A binder for the Gcv operon activator from Alphaproteobacteria faced a mixed chemical problem. The site combined aromatic and aliphatic side chains on helices, a strand offering backbone hydrogen bonds, and loops carrying charged groups. A 75-residue minibinder had to cover the greasy parts while finding partners for the polar ones.

Target sequence: MRHNDIQLARLRPFEAAARLESFTRAAEELGLTQTAVSRQIGQLEEELGLRLFERRNRAVFLTEEGRRLGQVAGDALAAIRAEVAAIRGSRDPDTVVLRCQLCEAFYWLMPRLSDFHANHPEVQLQLVSALAPLTEATEPFDIALQTTGRASGSARLLFTAADSIFPVCAPSLLADHPDPISPETLGNLPLLSHRVTPQDWFDWPEWFAATGIPRPSRLRIVSFDSYPLVLQAAVTGQGVALGWKRTVSDMIADGKLRAACHQHVDRPNEISVFRGSRRSNYTAVDSLVSWLQAELT

Starting binder sequence: HEEIEEMLFFLRFYLRDNINSEELMKELKELMREFRRLEREGGDEDDFDKLDRKMQQFFQKILQYILERSRRRRR

Computed backbone of the complex, before any changes:
Amino acid sequence: MRHNDIQLARLRPFEAAARLESFTRAAEELGLTQTAVSRQIGQLEEELGLRLFERRNRAVFLTEEGRRLGQVAGDALAAIRAEVAAIRGSRDPDTVVLRCQLCEAFYWLMPRLSDFHANHPEVQLQLVSALAPLTEATEPFDIALQTTGRASGSARLLFTAADSIFPVCAPSLLADHPDPISPETLGNLPLLSHRVTPQDWFDWPEWFAATGIPRPSRLRIVSFDSYPLVLQAAVTGQGVALGWKRTVSDMIADGKLRAACHQHVDRPNEISVFRGSRRSNYTAVDSLVSWLQAELT
Amino acid sequence: HEEIEEMLFFLRFYLRDNINSEELMKELKELMREFRRLEREGGDEDDFDKLDRKMQQFFQKILQYILERSRRRRR
């Protein structure tokens, strides 16, 4: 047997599990049992003499080798699917699907898309907006934009971009306070927070640590199930939220929000842009990627 | 289906603050009514998947509205 021979039939269960970072979701997609997917992956690992996945705290994660093989397997399978569709005459080559996080889609992306469409009128952009990370997407996409550190599976990272994070609130919340307030005053105000399990979002503890501001001994934390709700609560004067500059800049310019204090945290790789598994017109996808990179960097 | 409810509440807030369209707001209210009906009647995953697809189609309508508004402003 040749050293690098593998059973190609096992690549399909592996690619799905790597892309979704979940044996259960891979099984659902493929019409298999979770046990069958796990067995196929275990056999592939045995054939290669390598671990492609790790199990941690009842979750499954790619190893570095698993990520690399998953990216190559994904590219190969996508290329094959694209050719089969072309042979059948059953593809939609003009549509590019962009998956984008909800707040970024509506507050940053949509206001800028008219410029893209003016320069690329031949591209039919379909926007998918979701709260869940790209590993939970039920539909194929060409490009995804999400916060760095969110689950991405074997998706190929194209580039990252910076953002700045600072406290924001409705101007009315601070009507009786100096402009700007001192950061110590934050301990006297309701702090709006996004509670996420299992994903770690940058939140108040990280902000205080990164700025070096002594954490107040008592904090009034008001928790919400999602970041869009946090932002909404801030605009309606319920407390102080952490705002991402790209998301909140227009609301600040419109007077709906203001920076509560001068302090901010700059994160050079806060946003990640990924290539998805959908087969689309290469030129159209490249135009979108180039435009996104120019707008974000 | 908890994610769908959160997205619908976000859309109501966004439309109210950023888009003055009674037609879009009416359509959103119909989506919200459908969500509440499915919760009350115990809809299955297929029912909520269909609602999610309608909501994504609604996102496309909002995108088209924004693009049309931008085109008019370009003189």

The structures and all effects on binding came from a prediction model, so they are presumably sensible estimates, but none was measured.

In the starting model, the binder's first and third helices lay across the site. A script chose the changes, and each candidate was built on and compared with the baseline, the best design up to that point.

The first candidate, F59W, ranked far worse than the starting design. The binder's Phe59, on the third helix, had rested against the target's Phe106 and Ser129, between a helix and a strand. With tryptophan there, the model could not place the binder reliably. The larger indole ring may not have fitted a space that suited a phenyl ring.

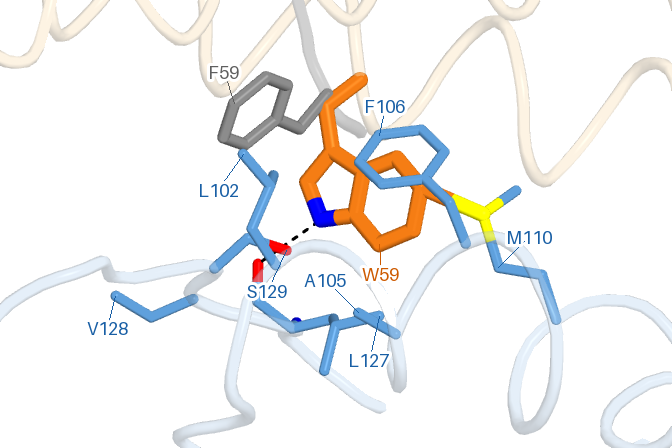
F59W near the target's Phe106 and Ser129, with the old side chain in gray, the new one in orange and target residues in blue. Here and below, any dashes link polar atoms that lie close in one sampled model; a bond that most other predictions lack is treated as absent in the text.

M7N was expected to reduce affinity sharply. On the binder's first helix, Met7 had nestled among the target's Leu102, Ala130 and Leu131, whereas asparagine only grazed Leu102, Ser129 and Leu131. Methionine is long, flexible and nonpolar, and a short amide probably left this greasy patch poorly covered.

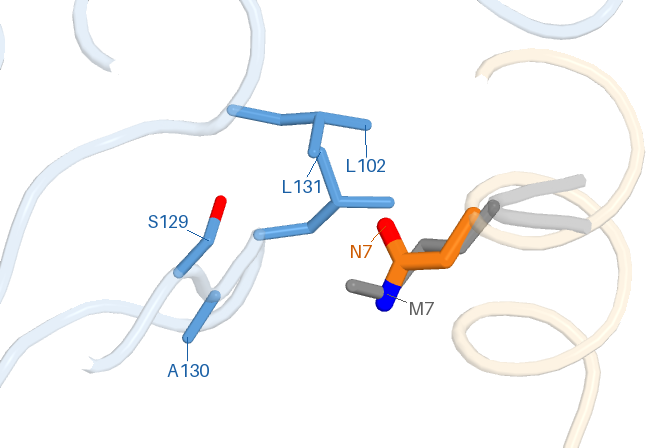
M7N beside the target's Leu102, Ser129, Ala130 and Leu131.

The pair N18H/L67F ranked much worse. At binder position 18, histidine leaned on the target's Tyr107, where asparagine had only brushed Tyr107 and Lys256. On the third helix, phenylalanine kept Leu67's contacts with the target's Leu113 and Ser114 but lost His117. The binder's Gln56 also lost its hydrogen bond to the backbone of the target's Ser129. A rigid ring may have shifted the helix, although the cost could not be assigned to either change.

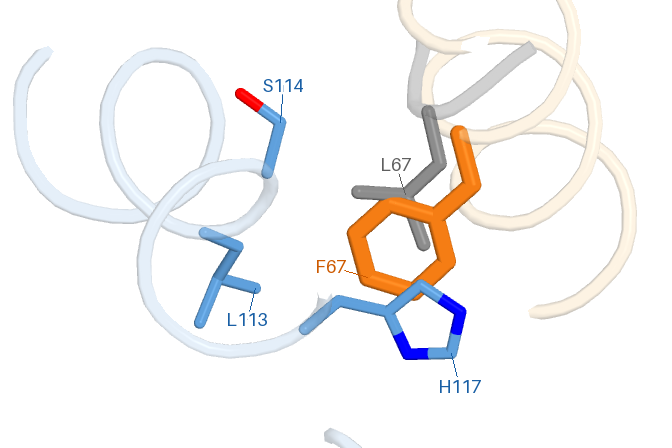
L67F next to the target's Leu113, Ser114 and His117.

F59Y/Q60F also fell far below the baseline, and no dependable bound arrangement emerged. The changes added a hydroxyl to the binder ring that had met the target's Phe106, and removed binder Gln60, which had touched the target's Gln126 and hydrogen-bonded to the backbone of Leu127. Phenylalanine's side chain cannot make that bond. Crowding at position 59, the loss of a polar partner at 60, or both could have been responsible.

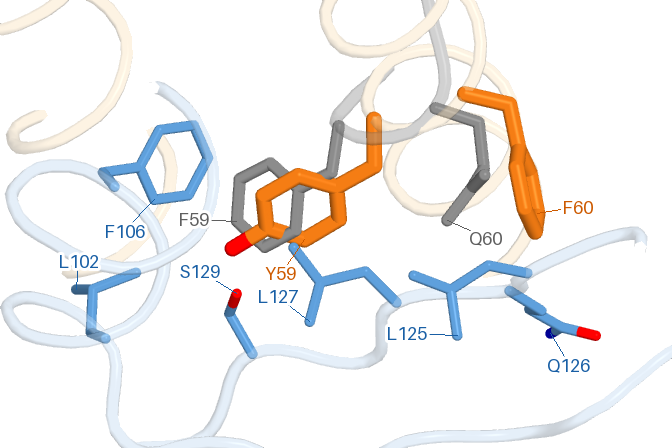
F59Y/Q60F with the target's Phe106, Gln126, Leu127 and Ser129.

Q64Y was expected to enhance affinity and became the new baseline. Neither glutamine nor tyrosine at this position on the binder's third helix made lasting contact with the target. Elsewhere, binder Gln56 gained contact with the target's Val128, and binder Glu6 no longer pressed against the target's Asp225. The benefit may have been indirect, as the contacts at position 64 did not explain it.

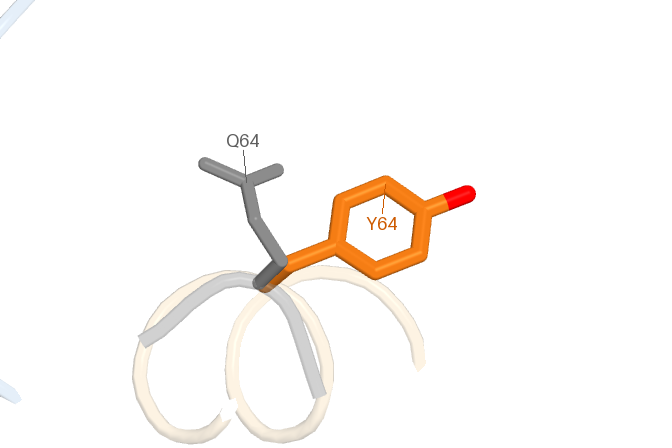
Q64Y, with no target residue near enough to be drawn.

F13H/R74K ranked worse than this baseline. Phe13, on the binder's first helix, had covered the target's Gln232 and Val235, but histidine retained only Gln232. In the binder's tail, lysine preserved the salt bridge that Arg74 had made with the target's Asp115. Losing nonpolar contact with the valine seemed the likelier cause, though the changes were not tested separately.

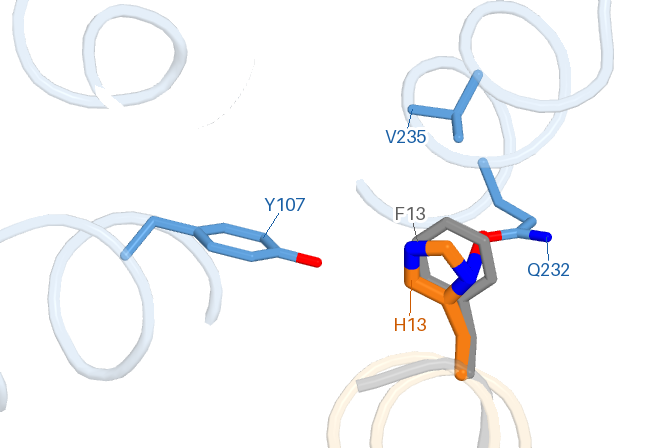
F13H beside the target's Tyr107, Gln232 and Val235.

K29R left the predicted affinity essentially unchanged and was not kept. The position lay on the binder's second helix, where neither lysine nor arginine engaged the target, and the positive charge was preserved. Binder Leu63 lost contact with the target's Leu113, at no evident cost.

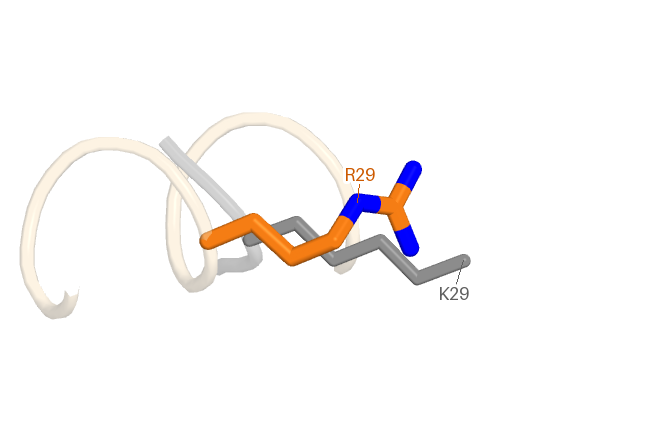
K29R, with no target residue within drawing range.

F10Y/I66L was expected to reduce affinity greatly. The binder's Phe10 had sat on the first helix amid the target's Leu102, Phe106, Tyr107 and Pro228. Tyrosine kept these neighbors and added Cys103, while leucine at binder position 66 met the target's Met110 just as isoleucine had. Nearby, binder Glu3 lost a hydrogen bond to the backbone of the target's Ala132, and binder Met7 lost contact with the target's Ala130. The first helix may have been displaced, but this candidate alone could not show which change mattered.

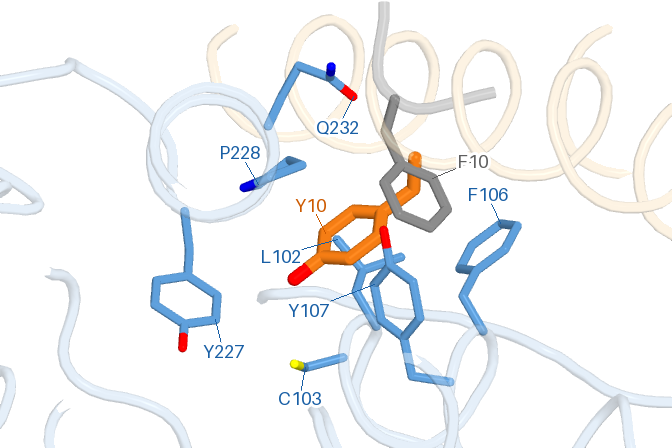
F10Y among the target's Leu102, Cys103, Phe106, Tyr107 and Pro228.

F10Y by itself ranked far worse too, so the added hydroxyl was enough to cause a large drop. The ring again touched the same target residues, while binder Glu3 lost its hydrogen bonds to the backbone of the target's Leu131 and Ala132. Burying a hydroxyl costs its interactions with water, and this mostly nonpolar pocket probably offered too little in return.

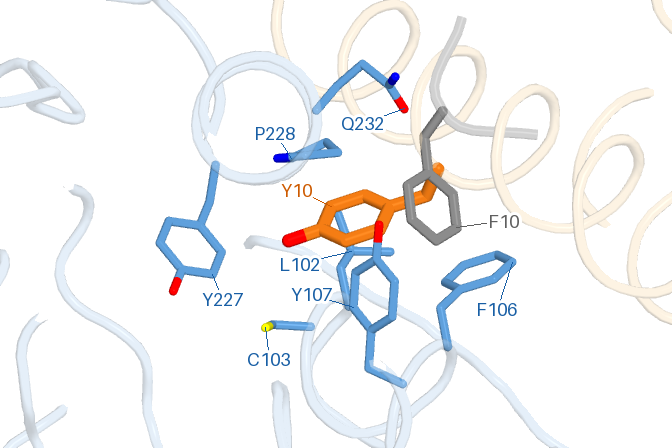
F10Y with the target's Leu102, Cys103, Phe106, Tyr107 and Pro228.

L11T/Y14F ranked better and was carried forward, joining Q64Y in the baseline. Both positions lay on the binder's first helix. Leu11 had lain against the target's Phe106, which the smaller threonine scarcely reached, while phenylalanine at 14 kept tyrosine's contacts with the target's Phe106 and Tyr107. Binder Glu3 lost its hydrogen bond to the target's Leu131 backbone, and binder Gln60 lost contact with the target's Gln126, so extra contacts did not explain the gain. Removing a hydroxyl beside aromatic rings or easing crowding around Phe106 may have helped, but neither change was isolated.

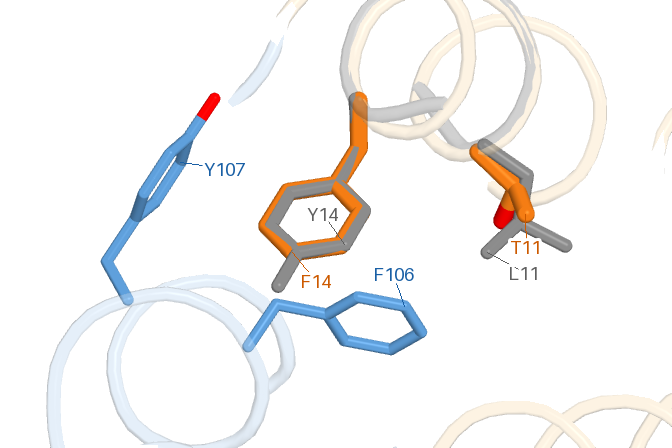
L11T/Y14F next to the target's Phe106 and Tyr107.

E5R ranked about level with the baseline, which stayed as it was. Although the change reversed a charge on the binder's first helix, neither side chain had a persistent partner on the target. The position probably faced solvent, where either charge could be accommodated.

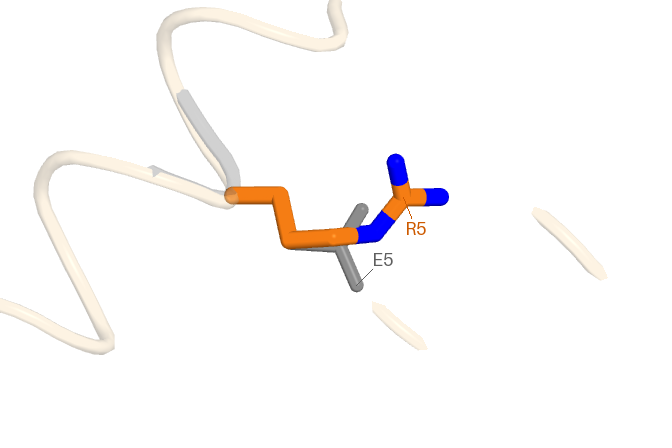
E5R, with no target residue close enough to show.

For F10Q/L67Q, the expected loss of affinity was large, and the model found no convincing way to dock the binder. Its Phe10 had filled the pocket around the target's Leu102, Cys103, Phe106, Tyr107 and Pro228, and its Leu67 had met the target's Leu113, Ser114 and His117. Polar amides presumably weakened a hydrophobic anchor on each contacting helix, though their separate effects remained unknown.

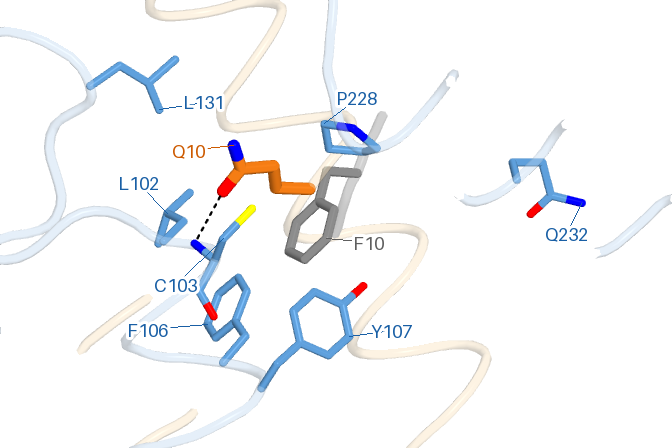
F10Q amid the target's Leu102, Phe106, Tyr107 and Pro228.

R53N/Q60H ranked far below the baseline. On the binder's third helix, Arg53 had only skimmed the target's Glu139, and asparagine made no stable contact. Binder Gln60 had hydrogen-bonded to the backbone of both Leu125 and Leu127 in the target's strand. Histidine lay against Gln126 and Leu127 and kept only the bond to Leu127. A flexible amide that both donates and accepts may have matched the strand better, but removing a positive charge near Glu139 could also have contributed.

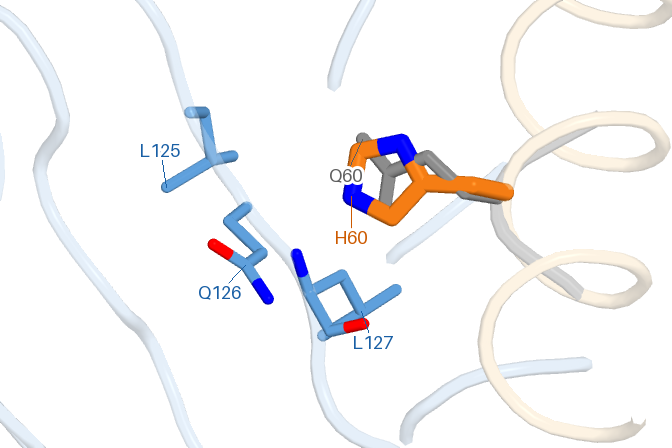
Q60H along the target's Leu125, Gln126 and Leu127.

F10Y, now made on the baseline containing Thr11 and Phe14, was again expected to reduce affinity sharply. Tyrosine touched the same target residues as phenylalanine, including Cys103. Binder Glu6 gained contact with the target's Ser226 and was no longer close to the like-charged Asp225, yet this did not rescue the candidate. The contacts offered little explanation, and a poorly accommodated hydroxyl remained the plausible one.

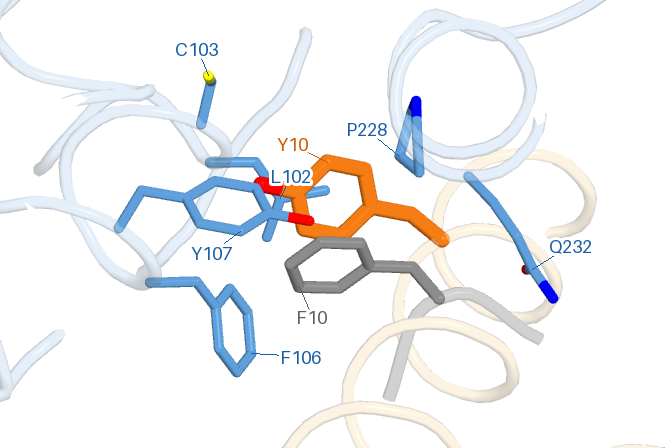
F10Y surrounded by the target's Leu102, Cys103, Phe106, Tyr107, Pro228 and Gln232.

The best design overall carried L11T/Y14F/Q64Y. It ranked far better than the starting design, and its interface was predicted with confidence.

Final binder sequence: HEEIEEMLFFTRFFLRDNINSEELMKELKELMREFRRLEREGGDEDDFDKLDRKMQQFFQKILYYILERSRRRRR

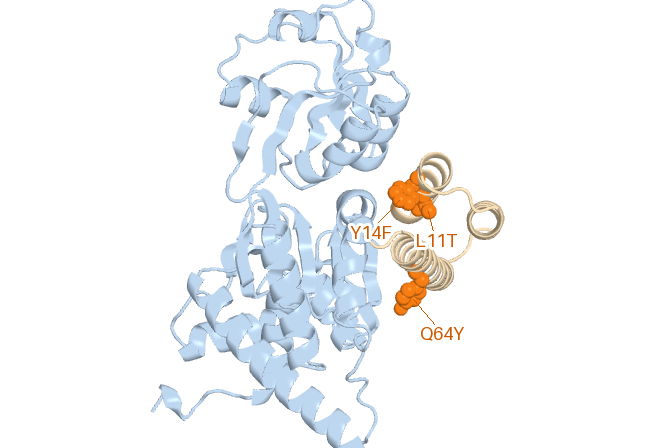
The whole final complex, with the target in pale blue, the binder in pale orange and the side chains that differ from the start as orange spheres.

Taken together, the predictions favored a close-fitting nonpolar cover around the target's Phe106, supplied by the binder's Phe10, Phe14, Phe59 and Ile62. Position 10 did best with a plain phenyl ring, and position 59 with phenylalanine rather than a larger ring. Binder Met7 suited the target's Leu102, Ala130 and Leu131, and binder Phe13 reached the target's Val235. The binder's aliphatic Leu63, Ile66 and Leu67 extended the cover over the target's Met110 and Leu113.

At the edges, the best model used amides: binder Gln56 and Gln60 bonded to the target's strand backbone, and binder Asn18 to the target's Lys256. Binder positions 5 and 29 tolerated the charged replacements tried, while the preference for Tyr64 remained unexplained. The predictions argued most clearly against a hydroxyl at binder position 10, a short polar side chain at 7 and tryptophan at 59. With less certainty, because those changes came in pairs, they also disfavored replacing Phe13, Gln60 or Leu67.